Substitutions in a minibinder designed against a methyltransferase DNA-binding domain protein

The target was a methylated-DNA-[protein]-cysteine S-methyltransferase DNA binding domain-containing protein from Planctomycetota, and the sequence used may represent one domain of it. The site considered here comprised its N-terminal helix, a helix-and-loop segment in the middle of the chain and the acidic C-terminal tail. The binder was a helical miniprotein of 82 residues.

Target sequence: MSVASTRAQAIAEILWELKKAEKLATLTSIANRAGFAPGTNGRTVATSLKTVRRDWPHLQWWRAVADNGQIDEEQKSYLAEAGFELEPAEDGGAVIESFASQLMLWDEPSDSGD

Starting binder sequence: NKKEEEKEREIEQDIKLLVHMLRRYHNNPNNPELKELIIELIIDILREAGDPESWESVFRKIADRLDPEVREIFERLIAEVQ

The predicted pose of the binder on its target:
């Protein structure tokens, strides 16, 4: 099994987890959860999403969002259809309202303690 | 038929994901979060398959892809679902 295939399977599992939680995740946080280096702004996840969309087209790839919360035009329609509140942007994209509150919390070692 | 083929494809892809998750759970069974995700995926697969007649075919497809040790775990988790 290639490294790219292993990454794609890990991302698919995370997307399933996000679907059940009804949450989003930044590309960087997905890489960290999956156990591989995120690269600049989660580029390694963005690259692997091509494979994920090919091999698991029914999974909600659009729950993997840019680290800054900016949403491109393709992704916007999926997020709106799922009920996320978006502020339209001039470029045809959007910004997620209350972005931090929409993000999945994976591990809670120090925060759950306090 | 197009809808039926698409549903079968989705079930096959979910089975592949389930097999991967079951193998991970076998290697690290002290992971209750993963166990819950596995159970939920099993339920969703059964819901997609529909009738109990289809469930037996799905269980066989899953079991056939598993080593005996992992298959035992899968059968135990199925009992929790029912």
């Amino acid at each position: 099994m290639s490294v790219a295939s292993t990454r794609a399977q890990a991302i698919a599992e995370i997307l399933w987890e996000l679907k059940k939680a009804e949450k989003l995740a930044t590309l960087t946080s997905i890489a960290n959860r999956a156990g591989f280096a995120p690269g600049t702004n989660g580029r390694t996840v963005a690259t692997s999403l091509k494979t994920v969309r090919r091999d698991w087209p029914h999974l909600q790839w659009w729950r993997a969002v840019a680290d800054n919360g900016q949403i491109d035009e393709e992704q916007k329609s999926y997020l709106a259809e799922a009920g996320f509140e978006l502020e339209p942007a001039e470029d045809g994209g959007a910004v997620i309202e209350s972005f931090a509150s929409q993000l999945m919390l994976w591990d809670e070692p120090s925060d759950s303690g306090d | 038929n197009k809808k039926e083929e698409e549903k079968e494809r989705e079930i096959e892809q979910d089975i592949k994901l389930l097999v991967h998750m079951l193998r991970r759970y076998h290697n690290n069974p002290n992971n209750p979060e993963l166990k819950e995700l596995i159970i939920e995926l099993i339920i969703d697969i059964l819901r997609e398959a529909g009738d109990p007649e289809s469930w037996e075919s799905v269980f066989r497809k899953i079991a056939d892809r598993l080593d005996p040790e992992v298959r035992e775990i899968f059968e135990r988790l199925i009992a929790e679902v029912q």

All structures and effects came from computation and scoring of the interface, not from experiment. Each mutant was made from the baseline, meaning the best design up to that point, and compared with it. All substitutions were in the binder.

The first mutant combined L17K in helix 1 with L41V in helix 2 and was inferior by the score. Neither it nor the starting design could be placed on the target with confidence, so contacts could not explain the difference. Chemically, one leucine had become charged and the other shorter, reducing the hydrophobic surface available for packing.

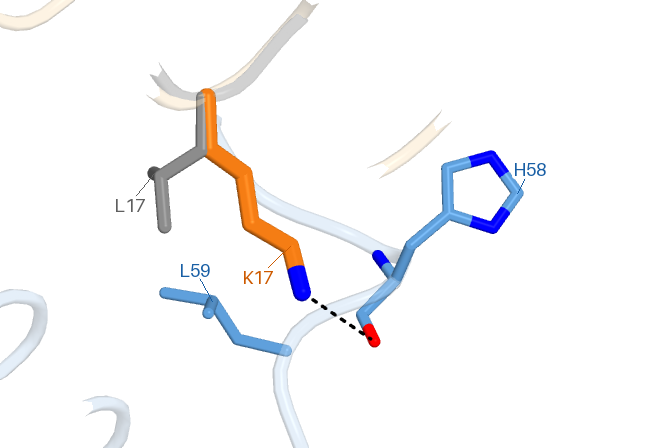
L17K is shown with target H58 and L59 after laying the old binder onto the new pose, with the old side chain gray, the new one orange and target residues blue, as in all close-ups. Throughout, dashed lines are the polar contacts of just the one model drawn; the text goes by what most predictions agree on, which may be fewer bonds.

L37F, in helix 2, weakened the modelled interaction. Phenylalanine kept the position hydrophobic but replaced a branched side chain with a larger, flat ring. The binding mode remained uncertain, and no particular clash could be identified.

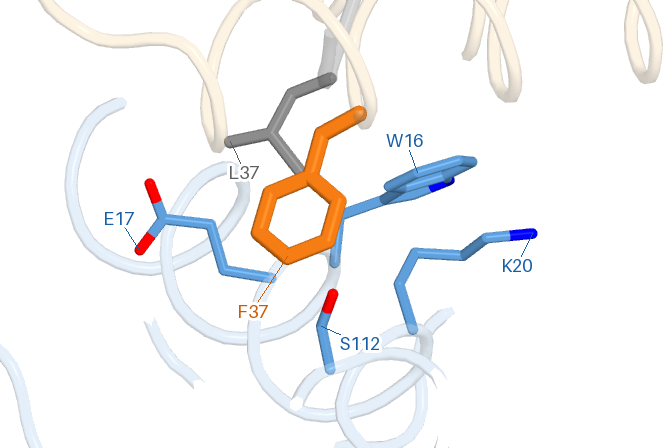
L37F is shown with target W16, E17, K20 and S112.

D14S together with L17Y was predicted to be damaging. The pair removed a negative charge from helix 1 and added a bulky phenol about one turn away. With no reliable pose before or after, the loss could not be traced to a contact or to either substitution.

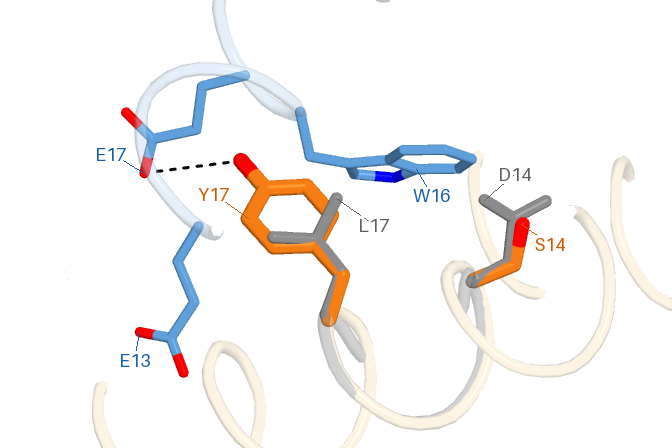
L17Y and D14S are shown with target E13, W16 and E17, with the old binder laid onto the new pose.

The M21E mutant was inferior by the score. A flexible, nonpolar side chain in helix 1 had become a carboxylate, which is costly to bury and may be a poor partner for an acidic target. This was only a chemical inference, since the model did not settle on an orientation.

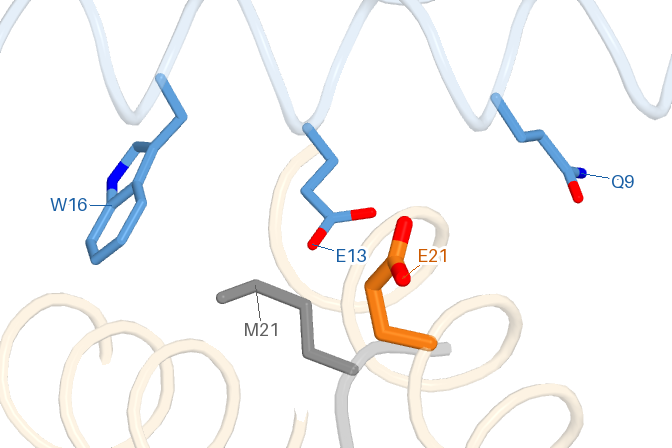
M21E is shown with target Q9, E13 and W16.

E33F and L41F, introduced together in helix 2, were predicted to be tolerated, with essentially no change. The added aromatic rings did not produce a well-defined complex. Whether each was neutral or their effects cancelled could not be determined.

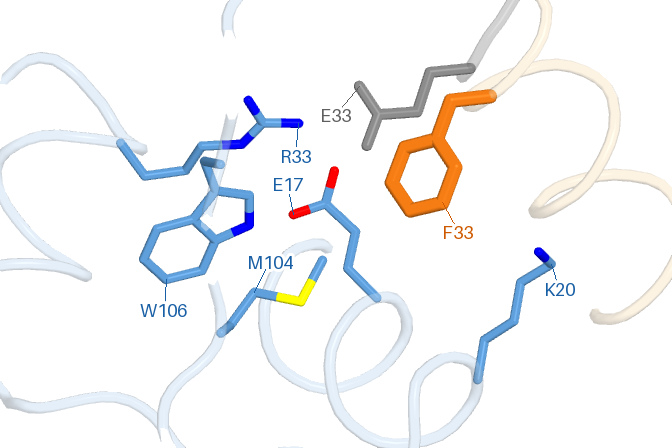
E33F is shown with target E17, K20, R33, M104 and W106.

F59L left the modelled interaction about as strong as before. This helix 3 substitution traded an aromatic ring for a smaller hydrophobic group, and the binder still lacked a dependable pose. The starting design remained the baseline.

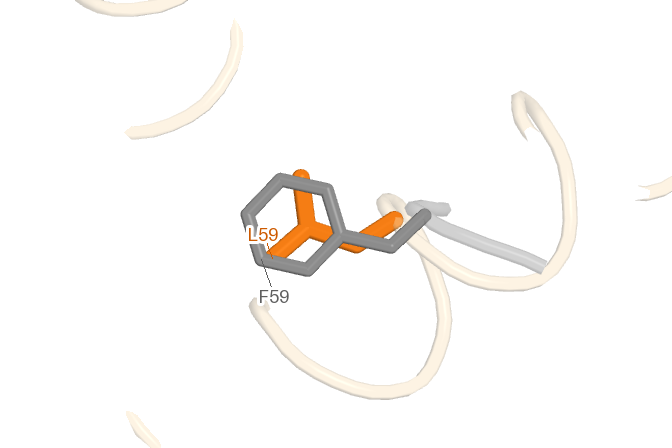
F59L is shown with no target residue close enough to be drawn.

With L17F, the modelled interaction became weaker, and no trustworthy contacts were available to explain it. Lysine, tyrosine and phenylalanine had now each appeared at binder position 17 in an inferior mutant. That suggested a preference for leucine, although only phenylalanine had been tested alone.

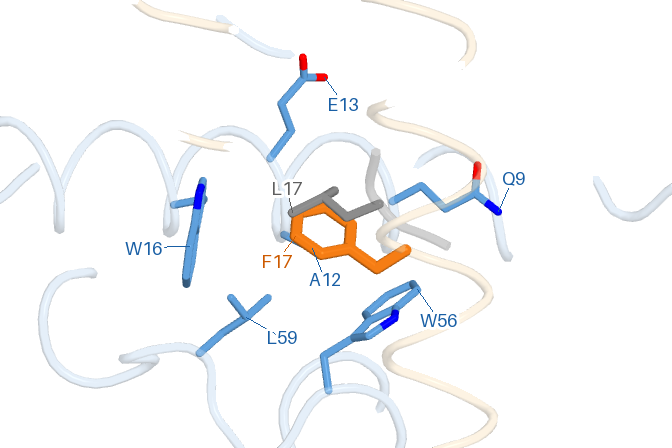
L17F is shown with target Q9, A12, E13, W16, W56 and L59.

R24Y was predicted to be damaging. It replaced a long, positively charged side chain in helix 1 with a neutral aromatic one. Losing a cation could plausibly matter against a target rich in glutamate and aspartate, but the placement of both designs was too uncertain to show this.

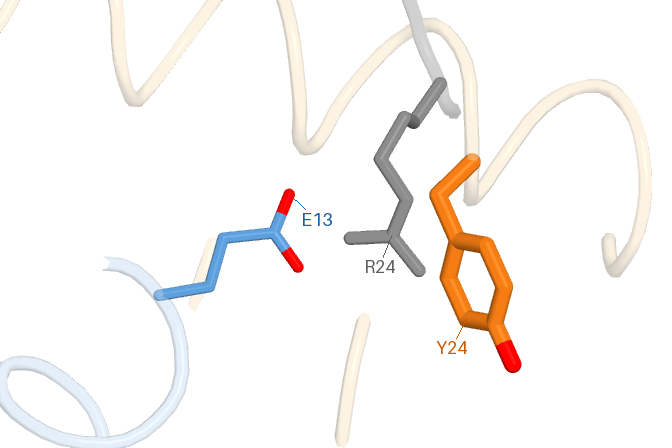
R24Y is shown with target E13.

The mutant carrying E10A and D14E was indistinguishable from the baseline by the score. One acidic side chain in helix 1 was cut back to a methyl group and its neighbor a turn away was lengthened. The interface stayed unresolved, and the pair was not retained.

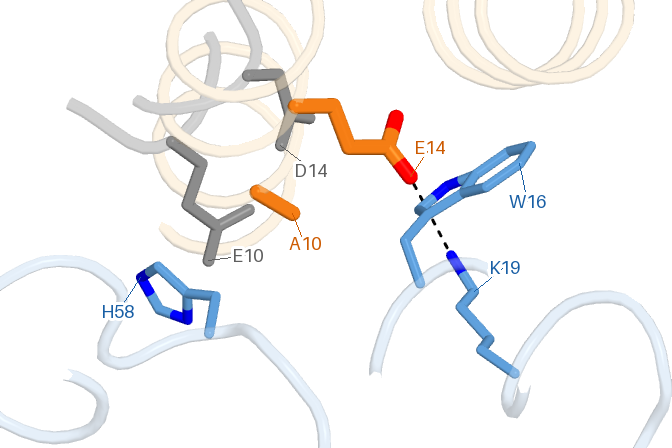
D14E and E10A are shown with target W16, K19 and H58.

L41Y proved inferior by the score, again without an interpretable pose. Binder position 41 had thus received valine, phenylalanine and tyrosine, and none of the mutants containing them surpassed the one with leucine.

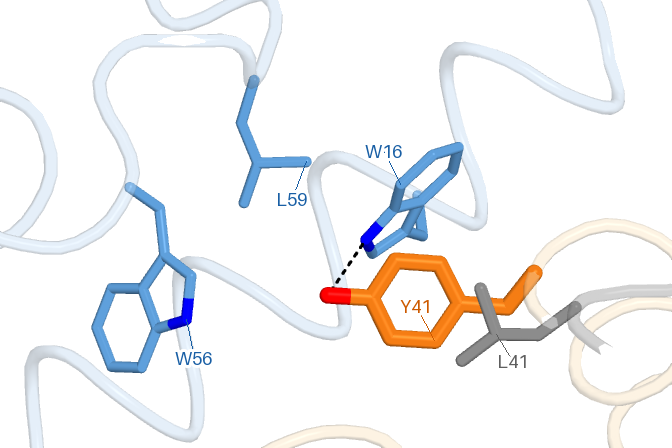
L41Y is shown with target W16, W56 and L59.

Combining H20N with M21H weakened the modelled interaction. These adjacent helix 1 substitutions left a small amide at position 20 and a polar ring at position 21. The complex was poorly defined, so the cause was unclear, though both mutants that made position 21 more polar had now scored lower.

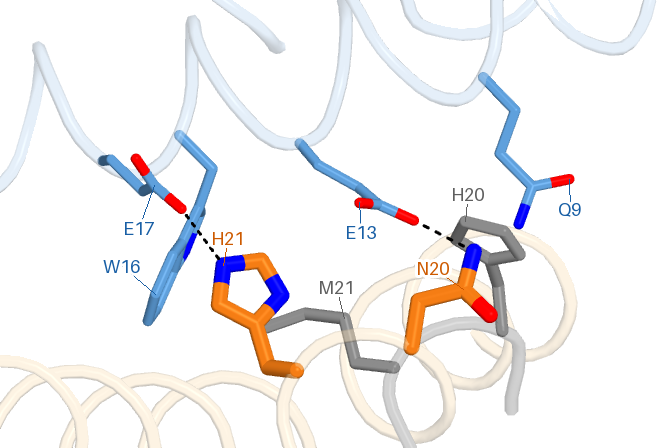
M21H and H20N are shown with target Q9, E13, W16 and E17.

Q13A, in helix 1, was predicted to be advantageous. The glutamine design had no settled position on the target, whereas the alanine mutant docked with confidence. Binder A13 packed against target W56 and formed a backbone hydrogen bond with it. A methyl group probably allowed the helix to approach the tryptophan more closely than the long, polar glutamine had. Elsewhere in this pose, binder E10 lay against target H58, and binder L37 against target W16, E17 and K20. The Q13A mutant became the baseline.

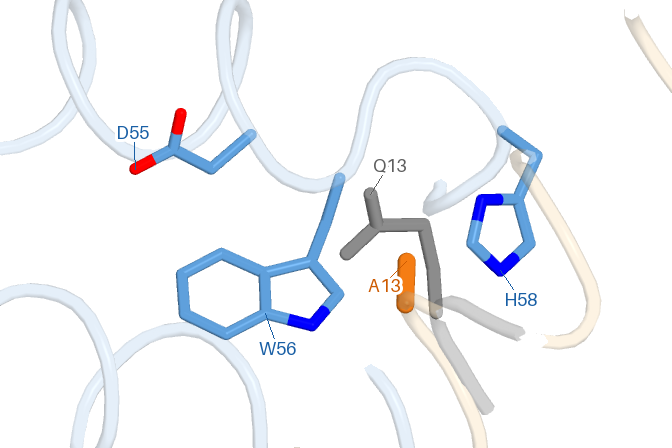
Q13A is shown with target D55, W56 and H58.

A13V with E48P made the modelled interaction much weaker. The defined pose disappeared, and with it the contacts between binder A13 and target W56. Valine branches close to the backbone and may have been too bulky for that close approach. Binder E48 had made no consistent contact with the target, but proline lacks a backbone amide hydrogen and could have distorted helix 2. Either substitution might therefore have been responsible.

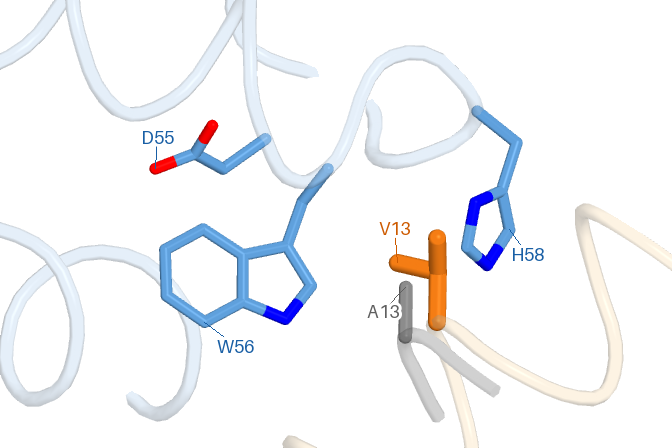
A13V is shown with target D55, W56 and H58.

The mutant with E10R and L37F was far inferior by the score and could no longer be docked reliably. In the baseline, binder E10 had packed against target H58, while binder L37 had rested on target W16, E17 and K20 and made a backbone hydrogen bond to W16. Both parts of the interface were thus altered at once. The earlier result for L37F alone was consistent with a poor fit of the ring, but a contribution from the charge reversal at position 10 could not be excluded.

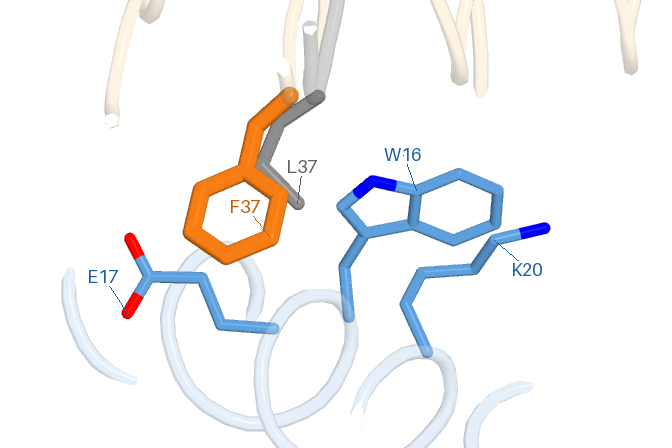
L37F is shown with target W16, E17 and K20.

E33K, in helix 2, made the modelled interaction much stronger. Binder E33 had formed a salt bridge with target R33, but it had also sat close to the like charge of target E17. The lysine instead formed a salt bridge with target D107 and packed against E108 in the acidic tail. Relief of the repulsion and the new ion pair apparently outweighed the lost bridge. The earlier E33F had also removed the acid, without a gain, but it supplied no positive charge and was tested alongside L41F in a design still carrying Q13. E33K joined Q13A in the baseline.

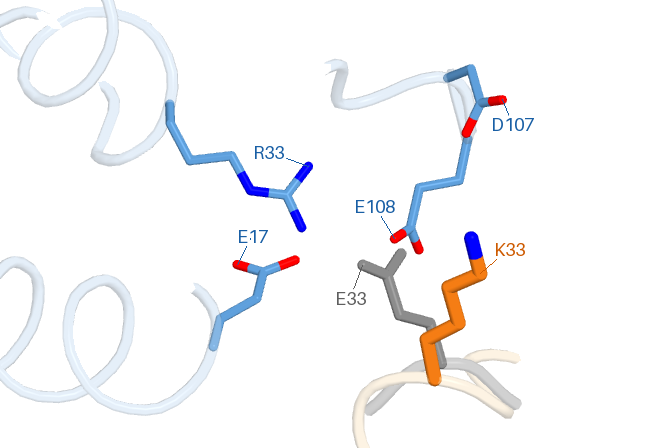
E33K is shown with target E17, R33, D107 and E108.

L37E was predicted to be severely damaging. The glutamate still packed against target W16 and E17, but the backbone hydrogen bond to W16 and the contact with K20 were lost, and its carboxylate lay near target E13 and E17. The surrounding contacts also shifted: binder L17 and E40 came to rest on target W16, and binder D44 exchanged packing on that residue for a hydrogen bond. These additions did not compensate. The likely cause was the replacement of a well-fitting hydrophobic group with a negative charge beside acidic residues.

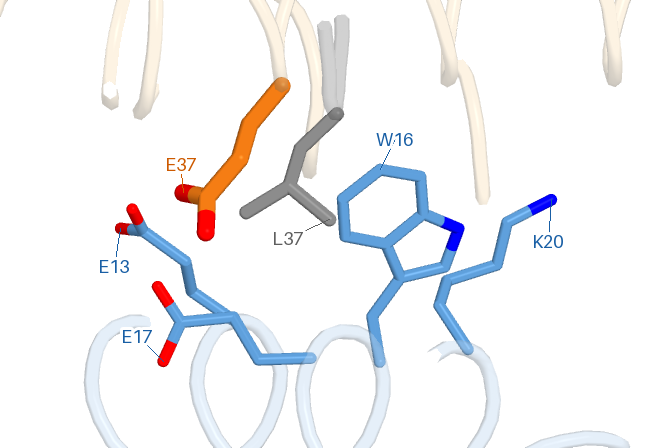
L37E is shown with target E13, W16, E17 and K20.

H20Y together with D44S was superior by the score. In helix 1, binder H20 had packed against target Q9 and E13 and hydrogen-bonded to E13. Tyrosine gave up that bond but kept the packing and extended it to target A10. In helix 2, binder residue 44 lay against target W16 both as aspartate and as serine. Broader coverage of the target helix and the removal of a negative charge may each have helped, but neither substitution was tested alone. Both were carried forward.

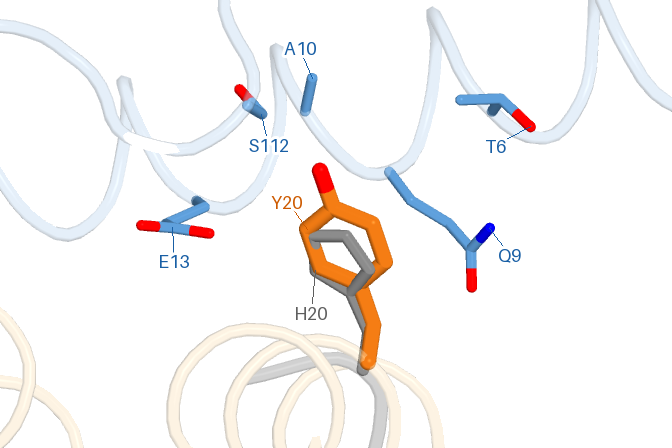
H20Y is shown with target T6, Q9, A10, E13 and S112.

The best design overall therefore carried Q13A, H20Y, E33K and D44S. It was far superior to the starting design by the score, and its interface was predicted with confidence.

Final binder sequence: NKKEEEKEREIEADIKLLVYMLRRYHNNPNNPKLKELIIELIISILREAGDPESWESVFRKIADRLDPEVREIFERLIAEVQ

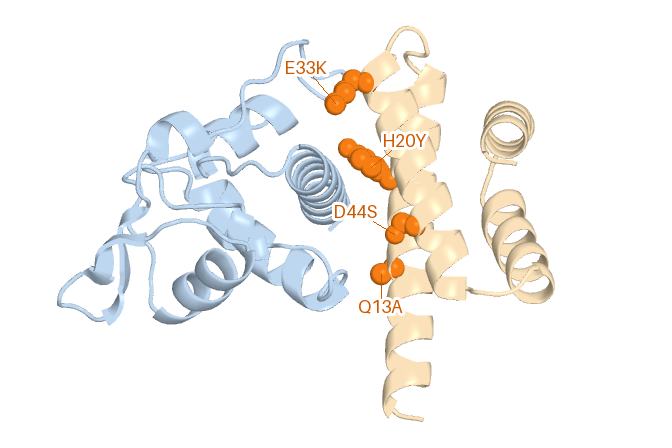
The whole final complex is shown with the target pale blue, the binder pale orange and the side chains that differ from the start as orange spheres.

Taken together, the predictions favored a very small side chain at binder position 13, where alanine lay against target W56, flanked by binder E10 and D14 on target H58, with D14 forming a hydrogen bond. Along the target's N-terminal helix they favored largely nonpolar or aromatic packing: binder L17 on target A12 and E13, Y20 on Q9, A10 and E13, and M21 on E13. Target W16 was covered by binder L37, L41 and S44, with leucine preferred at position 37, while binder E40 rested on target K20. Positive charge suited the target's acidic residues. Binder R24 formed a salt bridge with target E13, and lysine at position 33 gave the largest predicted gain, although its bridge to target D107 was not among the contacts of the final model, where binder N28 hydrogen-bonded to the tail at D111.

The predictions disfavored acidic side chains near target E13 and E17, the aromatic replacements tried alone at binder positions 17, 24, 37 and 41, and polar residues at position 21. Apart from the tests at positions 33 and 37, most of this evidence came from designs without a reliable pose and was correspondingly tentative. Bulk at position 13 and proline within helix 2 also appeared best avoided, although valine and proline were only tested together.